The binder covered a patch of loops and short stretches of helix on the thioredoxin domain of Pseudomonas aeruginosa thiol:disulfide interchange protein DsbD 1. This surface offered a tryptophan and a phenylalanine to pack against, with charged side chains and exposed backbone nearby.

Target sequence: HPLGRSVPSIHAGPPSTPGEWQNLTTPAQLDAALAEARQAGKPVLLDWYADWCISCKVIERQVLTDPTVQARLPAYRLLRFDITESNPAQRGLLDRYNLFGPPAILFFAPGGDEWSDLRVIGEIDAAGLAERLRRAAT

Starting minibinder, 69 residues: NMSKKKLKKIAKELRELDKKYGLPKNFGYVVDKFEEGKMTPKQVVKYMRSVAGGDDKEFYDELLKILNQ

Predicted starting complex, target first:
Amino acid sequence: HPLGRSVPSIHAGPPSTPGEWQNLTTPAQLDAALAEARQAGKPVLLDWYADWCISCKVIERQVLTDPTVQARLPAYRLLRFDITESNPAQRGLLDRYNLFGPPAILFFAPGGDEWSDLRVIGEIDAAGLAERLRRAAT
Amino acid sequence: NMSKKKLKKIAKELRELDKKYGLPKNFGYVVDKFEEGKMTPKQVVKYMRSVAGGDDKEFYDELLKILNQ
Repeated sequence: HPLGRSVPSIHAGPPSTPGEWQNLTTPAQLDAALAEARQAGKPVLLDWYADWCISCKVIERQVLTDPTVQARLPAYRLLRFDITESNPAQRGLLDRYNLFGPPAILFFAPGGDEWSDLRVIGEIDAAGLAERLRRAAT
Repeated sequence: NMSKKKLKKIAKELRELDKKYGLPKNFGYVVDKFEEGKMTPKQVVKYMRSVAGGDDKEFYDELLKILNQ
């Protein structure tokens, strides 16, 4: 469910949640999730998504599932901000982060500061994302 | 480097295009950013291809005509 555990670790069999995504739809939810990650000392991967975004679906199916990417995701708190509704609060959040819309992927350090040189705007392939995940961990 | 007057004119036409085609929900926000000078014509086209795909030739012909005026 959007605020719960991700779907890829299906609970009918062995439970495993490395790389579980937290789905967010409001600015308050994002602020709380970022604060929680900072308090836990975890770096953050923030994925901006919408149902009407074709490239977002390609990234989800072909990039985020790639084994080299998957191997690096457990080191991060994984947040997915769903802007499908495109309501005024969500647009205000786009303004705050200087984004025009999905797809975008942002990286935050354990202390909460954004690693802005790692920011992905638009499409990226698995090799490109894996390299950014590697750089952020070093 | 479009003038402020030209950006405003193009933005008005982009909003009419949105009404004609029923573009993705946040297109109005993109037009606002274009009008503010924060997006180039190329970025607007790239955004549209990314979120809606590139198959509608009639739409993209109209979009480019508006953006390149």

All structures and binding outcomes described here were computed, and none was measured.

At the start, the binder's P24, N26 and V51 lay against the target's W52, while its Y29, K33 and M39 gathered around the target's F100. In binder helix 3, the main chain of S50 and V51 hydrogen-bonded to that of the target's S55 and I54. Each step applied its swaps to the baseline, the best design up to that point.

## Step 1: Y29K/V30S

Y29K/V30S was predicted to impair binding severely, and the starting design remained the baseline. In helix 2, the binder's Y29 had lain across the target's R91, L94, D95 and F100, hydrogen-bonding to D95 and the L99 backbone, whereas V30 had only grazed F100. The variant could not be placed reliably, and losing the tyrosine seemed the likelier cause.

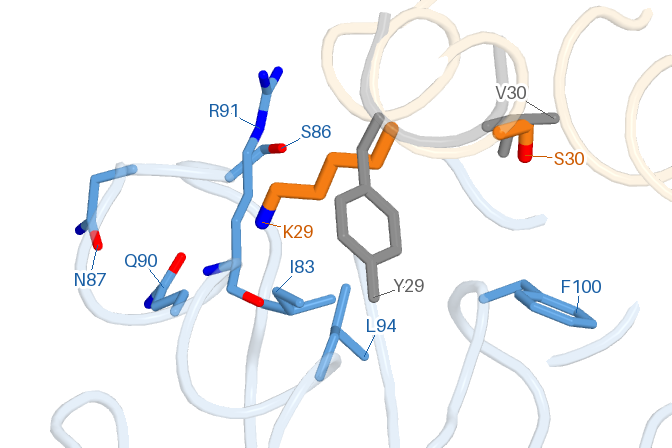
Y29K/V30S overlaid on the earlier pose, with old side chains gray, new ones orange and target residues, including R91, L94 and F100, blue. These views use one predicted model apiece and draw its polar contacts as dashes; some don't hold up in repeat predictions, and the text doesn't count them.

## Step 2: K25G

K25G improved predicted binding and became the baseline. At the beginning of helix 2, the lysine had hydrogen-bonded to the target's R91 through its backbone alone. Glycine merely brushed the target's W52, S86 and R91, but the binder's Y47 now packed against the target's G101. Shedding a long, charged side chain may have let the binder settle more comfortably.

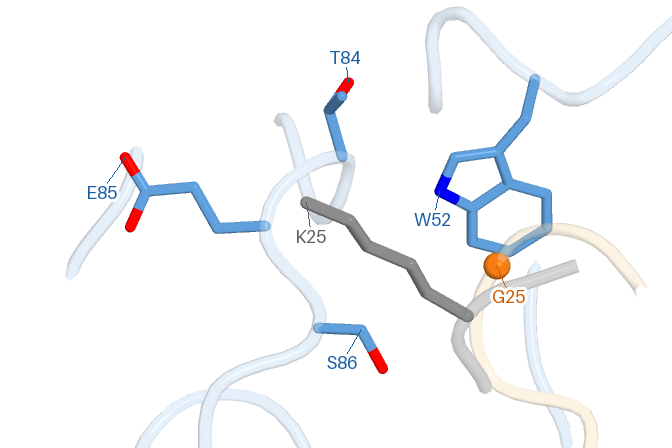
K25G beside the target's W52, T84, E85 and S86.

## Step 3: G25M/N26V/K33W

G25M/N26V/K33W was far inferior by the score and was dropped. No dependable pose emerged. Valine could not reproduce the side-chain hydrogen bond from the binder's N26 to the target's F100 backbone, tryptophan could not replace K33's salt bridge with the target's D95, and methionine restored bulk at position 25. Any of these could have contributed.

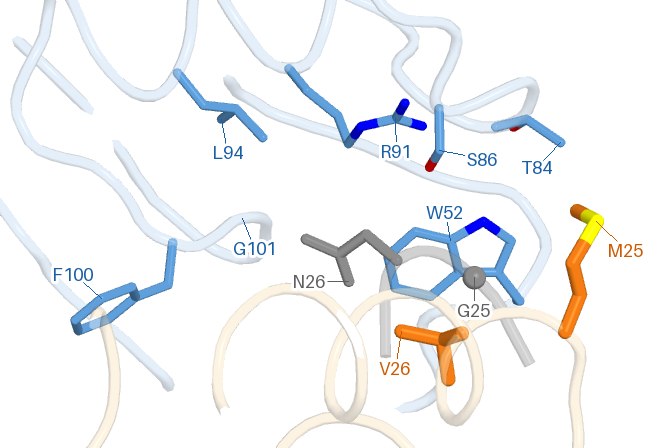
N26V and G25M near the target's W52, S86, R91 and F100.

## Step 4: G25L/K38H/Y47M

With G25L/K38H/Y47M, predicted binding was greatly reduced, so the baseline stood. The binder's G25 and K38 had made only glancing contacts, while Y47 had rested on the target's G101. The variant's placement was uncertain, leaving crowding at position 25 and the loss of the ring at 47 as possible explanations.

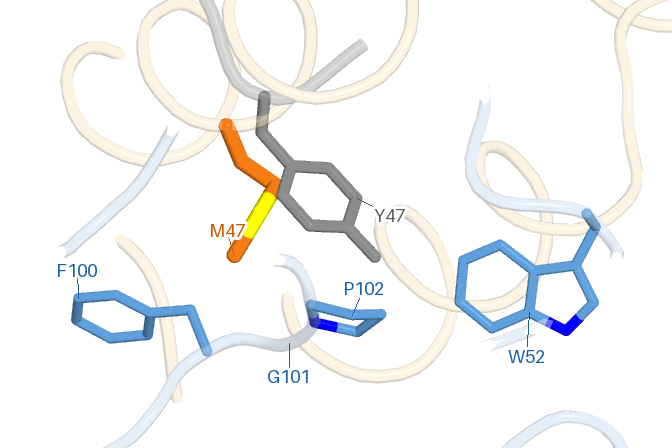
Y47M with the target's W52, F100, G101 and P102.

## Step 5: M39Q/Y47R

The pair M39Q/Y47R was predicted to impair binding sharply and was not kept. The binder's loop residue M39 had leaned on the target's F100, and Y47 on the neighbouring G101. There was no trustworthy model of the new complex, but an amide and a charge were probably poor covers for this largely nonpolar patch.

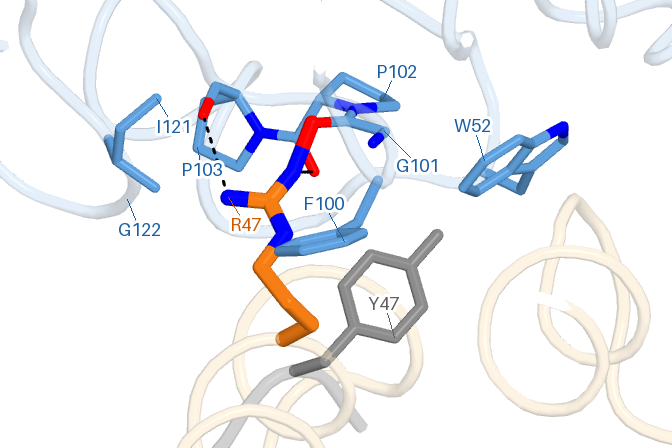
Y47R near the target's W52, F100, G101 and P103.

## Step 6: P24E/M39S/S50K

P24E/M39S/S50K proved much inferior by the score, leaving the baseline in place. The swaps removed the proline lying on the target's W52, the methionine on its F100 and the serine hydroxyl bonded to its S55. With no reliable pose, I could only infer that giving up nonpolar packing on both aromatic rings was costly.

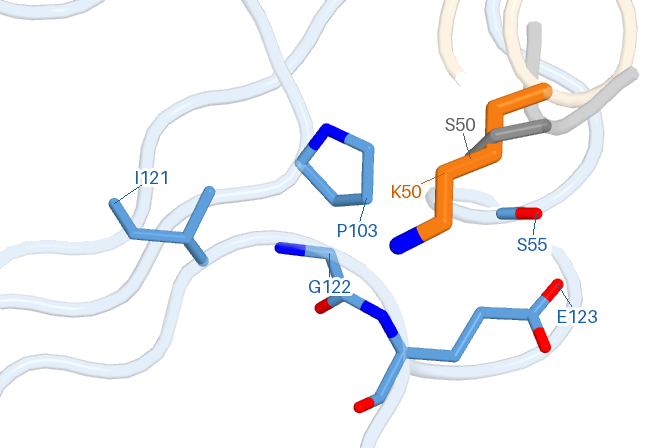
S50K overlaid on the earlier pose, beside the target's S55, P103, G122 and E123.

## Step 7: N26H/Y47F

N26H/Y47F was superior by the score, and both swaps joined G25 in the baseline. Histidine retained the asparagine's packing on the target's W52 and its hydrogen bond to the F100 backbone, and also reached the target's S86 to pack and hydrogen-bond there. Phenylalanine stayed on the target's G101 and added contact with W52. These gains apparently outweighed the hydrogen bonds lost from the binder's Y29 to the target's D95 backbone and from the binder's S50 side chain to the target's S55.

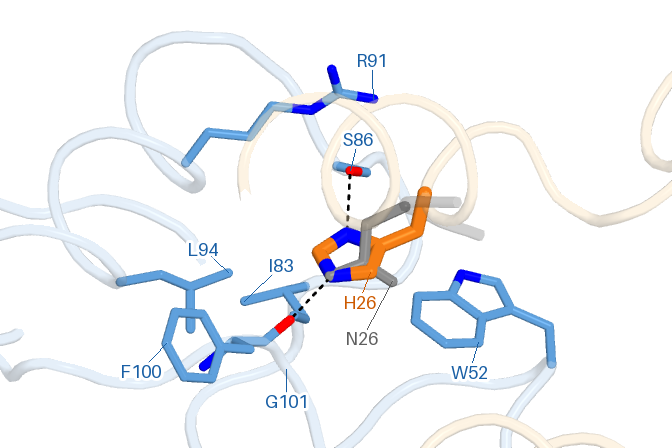
N26H among the target's W52, S86, R91 and F100.

## Step 8: Y29H/M39A/S50N

Predicted binding was heavily reduced by Y29H/M39A/S50N, which was set aside. The new residues kept their predecessors' contacts, but the surroundings shifted. The binder's V30, Q43 and F47 closed on the target's F100, while P24 left the target's W52, and G25 and H26 lost their hydrogen bonds to the target's R91 and S86. Smaller side chains around F100 may have tipped the binder toward it.

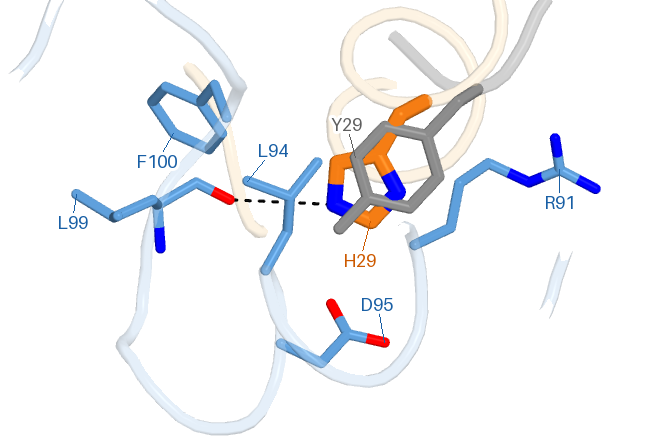
Y29H against the target's R91, L94, D95 and F100.

## Step 9: V30F/F47E/V51W

V30F/F47E/V51W was predicted to impair binding greatly and went no further. Both F30 and E47 of the binder met the target's F100, but position 47 gave up the target's W52 and G101. The new tryptophan still touched W52, yet lost the valine's contact with the target's C53 and its main-chain bond to I54, suggesting that it was too large for the site.

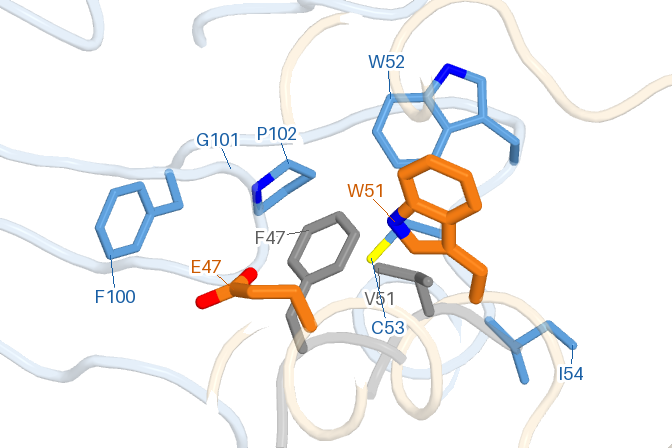
V51W and F47E with the target's W52, C53, I54, F100 and G101.

## Step 10: K33Y/M39A

By the score, K33Y/M39A was far inferior, and the baseline held. Both original side chains had packed against the target's F100, and the lysine had also paired with its D95. The variant found no convincing position on the target, plausibly because it lost charge pairing and nonpolar cover together.

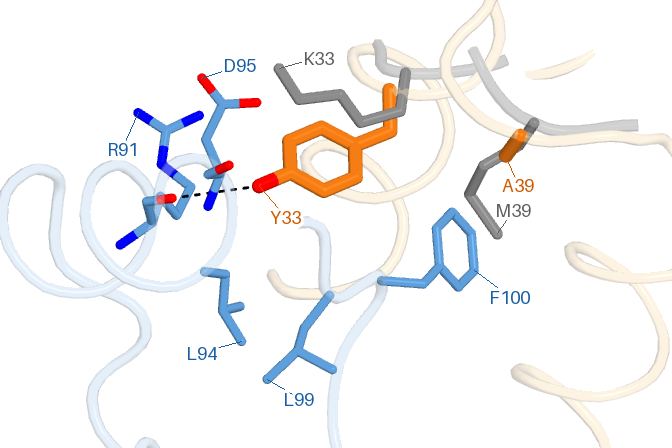
K33Y/M39A near the target's L94, D95, L99 and F100.

## Step 11: K38E

K38E alone reduced predicted binding and was discarded. In the current baseline this loop lysine lay against the target's F100, whereas glutamate hardly reached it. Lysine's longer aliphatic stem and positive charge probably suited an aromatic ring better than a carboxylate did.

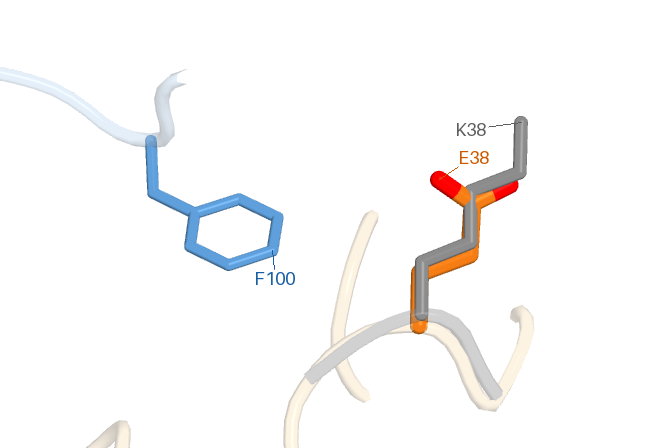
K38E beside the target's F100.

## Step 12: Y29W/R49P

Y29W/R49P was inferior by the score and was not adopted. Tryptophan preserved the packing on the target's R91, L94 and F100 but not the hydrogen bond to D95. Proline met the target's W52, where arginine had only skimmed S55. It may also have distorted helix 3, since the binder's F47 left W52 and picked up the target's F100 and I121, and S50 switched its main-chain pairing from the target's S55 to W52.

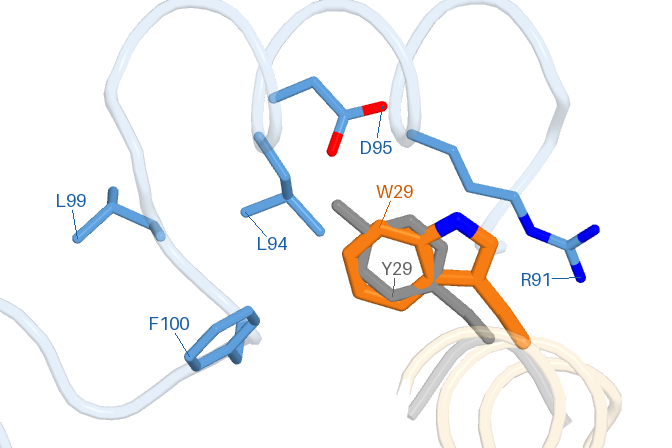
Y29W with the target's R91, L94, D95 and F100.

## Step 13: Y29E/Q43V

Y29E/Q43V brought a large reduction in predicted binding, so nothing was carried forward. The binder's Q43 had scarcely met the target's F100, which made position 29 the stronger suspect. Although the pose was too uncertain to read, glutamate would have removed the ring and put a negative charge near the target's D95.

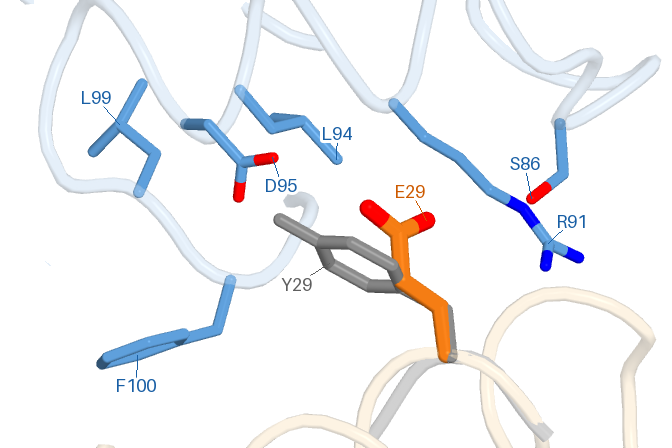
Y29E overlaid on the earlier pose, near the target's R91, L94, D95 and F100.

## Step 14: H26N/S50N/A52R

H26N/S50N/A52R was predicted to impair binding, and the baseline stayed. The binder's N50 kept the serine's contacts, and its R52, like the alanine, only brushed the target's I54. Position 26 lost its hold on the target's S86, and F47 slipped off the target's G101. A new backbone hydrogen bond from the binder's G25 to S86, and packing of Y29 on the target's D95, apparently did not compensate.

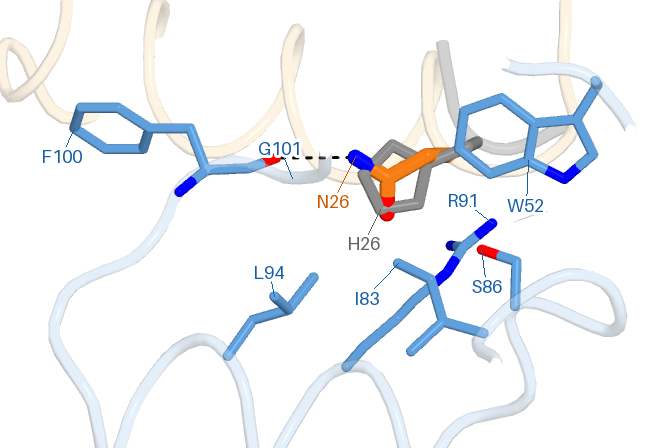
H26N beside the target's W52, S86 and F100.

## Step 15: G25P/S50L/A52L

G25P/S50L/A52L was predicted to improve binding, and all three swaps entered the baseline. The binder's L50 kept the backbone bonds to the target's S55 and extended its packing from P103 to S55, G122 and E123. Proline preserved the backbone bond to the target's R91 and may have stiffened the start of helix 2, while the binder's L52 still only grazed the target's I54. The broader contact at position 50 was the most visible gain, though no variant isolated it.

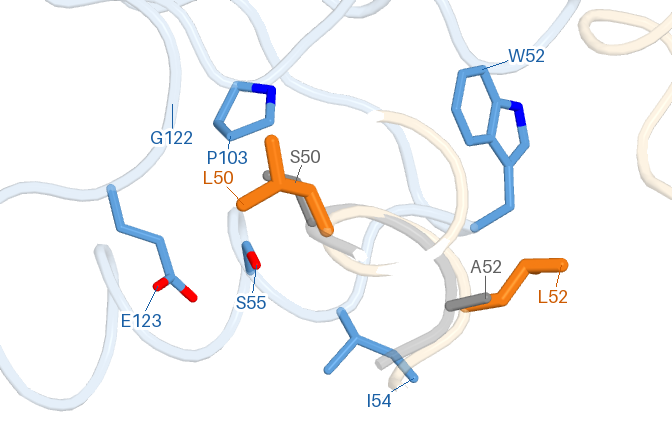
S50L and A52L with the target's I54, S55, P103, G122 and E123.

## Step 16: H26N/Y29H

Predicted binding was reduced with H26N/Y29H, and the pair was rejected. Asparagine again fell short of the target's S86. Histidine at binder position 29 covered the target's R91, L94 and F100 but made no hydrogen bond to D95. Those polar losses probably counted for more than the new contact between the binder's P25 and the target's W52.

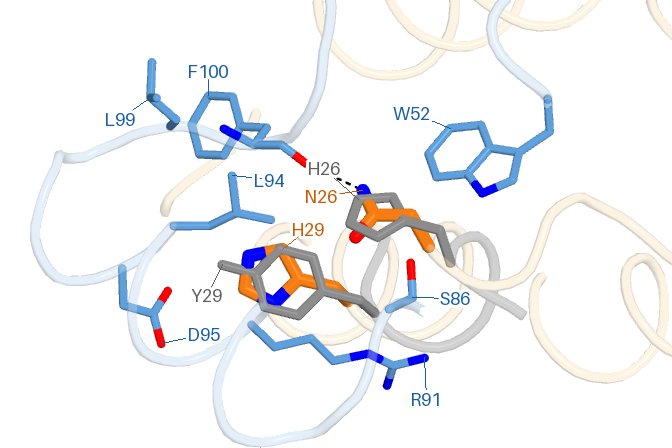
H26N/Y29H near the target's W52, S86, R91, D95 and F100.

## Step 17: H26R/L52S

H26R/L52S came out far inferior by the score and was abandoned. The binder's L52 had been marginal to the interface, whereas H26 had linked the target's W52, S86 and F100 backbone. The variant had no well-defined pose, but a long, charged arginine seemed unlikely to fit where the compact ring had sat.

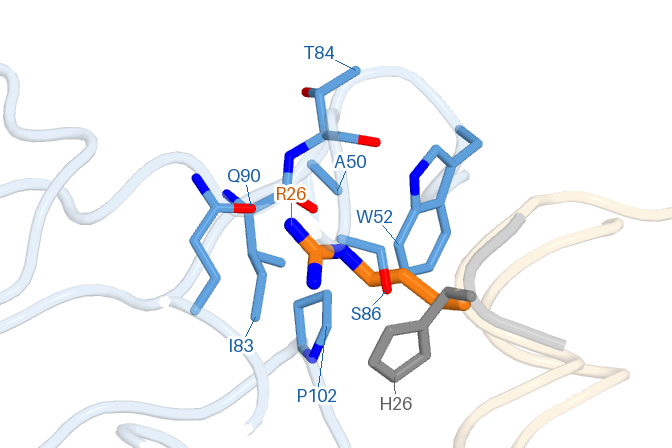
H26R overlaid on the earlier pose, among the target's W52, I83, S86 and P102.

## Step 18: H26N/L50I/V51I

H26N/L50I/V51I strongly reduced predicted binding, and the baseline was retained. Position 26 once more lost the target's S86. The binder's I50 kept its backbone bonds but packed only on the target's P103, perhaps because isoleucine branches nearer the main chain than leucine does. I51 matched the valine's contacts, while the binder's P25 gained the target's W52 and Y29 bonded to the target's D95 backbone. The contacts suggested a reason for the drop but hardly explained its size.

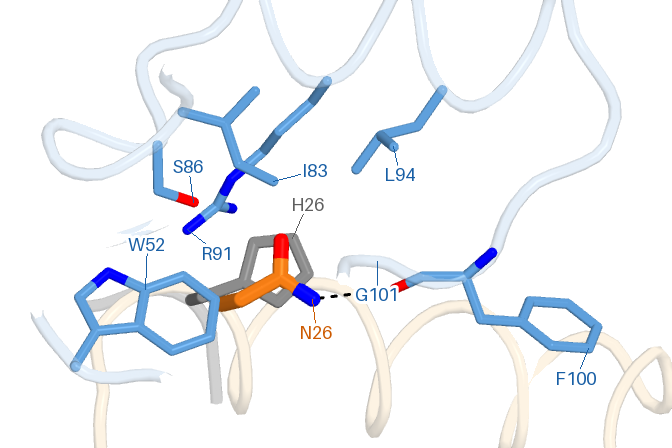
H26N with the target's W52, I83, S86 and F100.

## Step 19: K38I/F47L/L50Y

K38I/F47L/L50Y left predicted binding essentially unchanged and did not replace the baseline. Tyrosine reproduced the leucine's contacts with the target's S55, P103, G122 and E123. The binder's I38 and L47 gained packing on the target's F100, but position 47 lost the target's W52, and V51 lost the target's C53. The gains and losses may simply have cancelled.

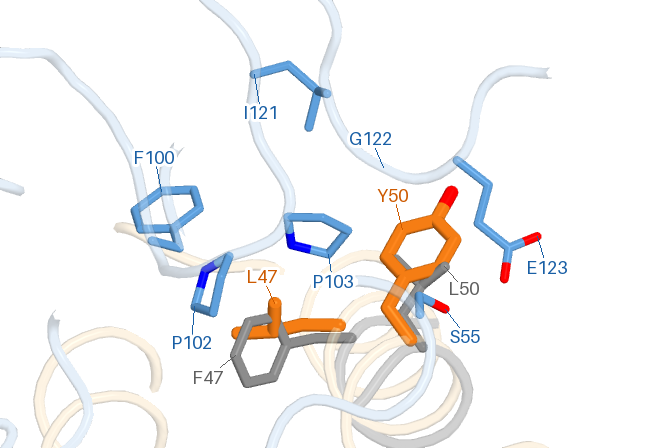
L50Y and F47L beside the target's S55, F100, P103, G122 and E123.

## The final design

The best design was the one from step 15, carrying K25P/N26H/Y47F/S50L/A52L relative to the start, to which it was far superior by the score. Its interface was modelled with confidence.

Final sequence: NMSKKKLKKIAKELRELDKKYGLPPHFGYVVDKFEEGKMTPKQVVKFMRLVLGGDDKEFYDELLKILNQ

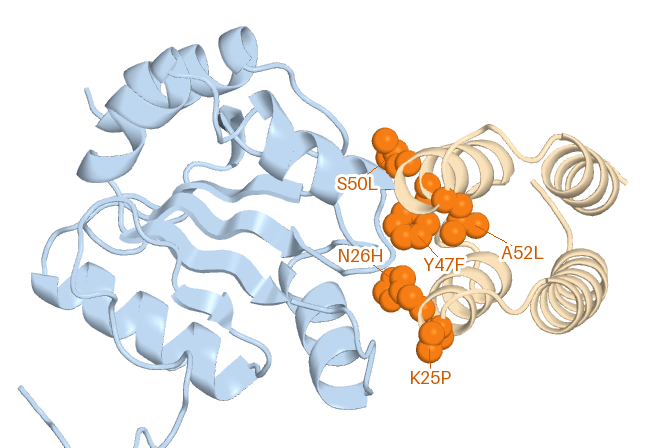
The whole final complex, with the target pale blue, the binder pale orange and the side chains that differ from the start as orange spheres.

## What this target wants from a binder

The predictions favored a binder that enclosed both of the target's aromatic residues, with P24, H26, F47 and V51 around W52, and Y29, K33 and M39 around F100. In helix 2, they preferred side chains that combined packing with a polar contact: histidine at 26, reaching the target's S86 and F100 backbone, and tyrosine at 29 and lysine at 33, both engaging its D95. Position 25 did best with glycine or proline.

In helix 3, they favored intact main-chain pairing with the target's I54 and S55, supported by valine at 51 and a nonpolar residue at 47. Position 50 suited a side chain able to reach across the target's P103 to G122 and E123, as leucine and tyrosine did. Binder position 52 made little contact in any of the readable poses.

The predictions disfavored glutamate at 38, long side chains at 25, new charges at 26, 29 or 47, small or polar replacements for M39, and tryptophan at 51. Only the first of these was tested alone, so the others remained inferences from swaps made together.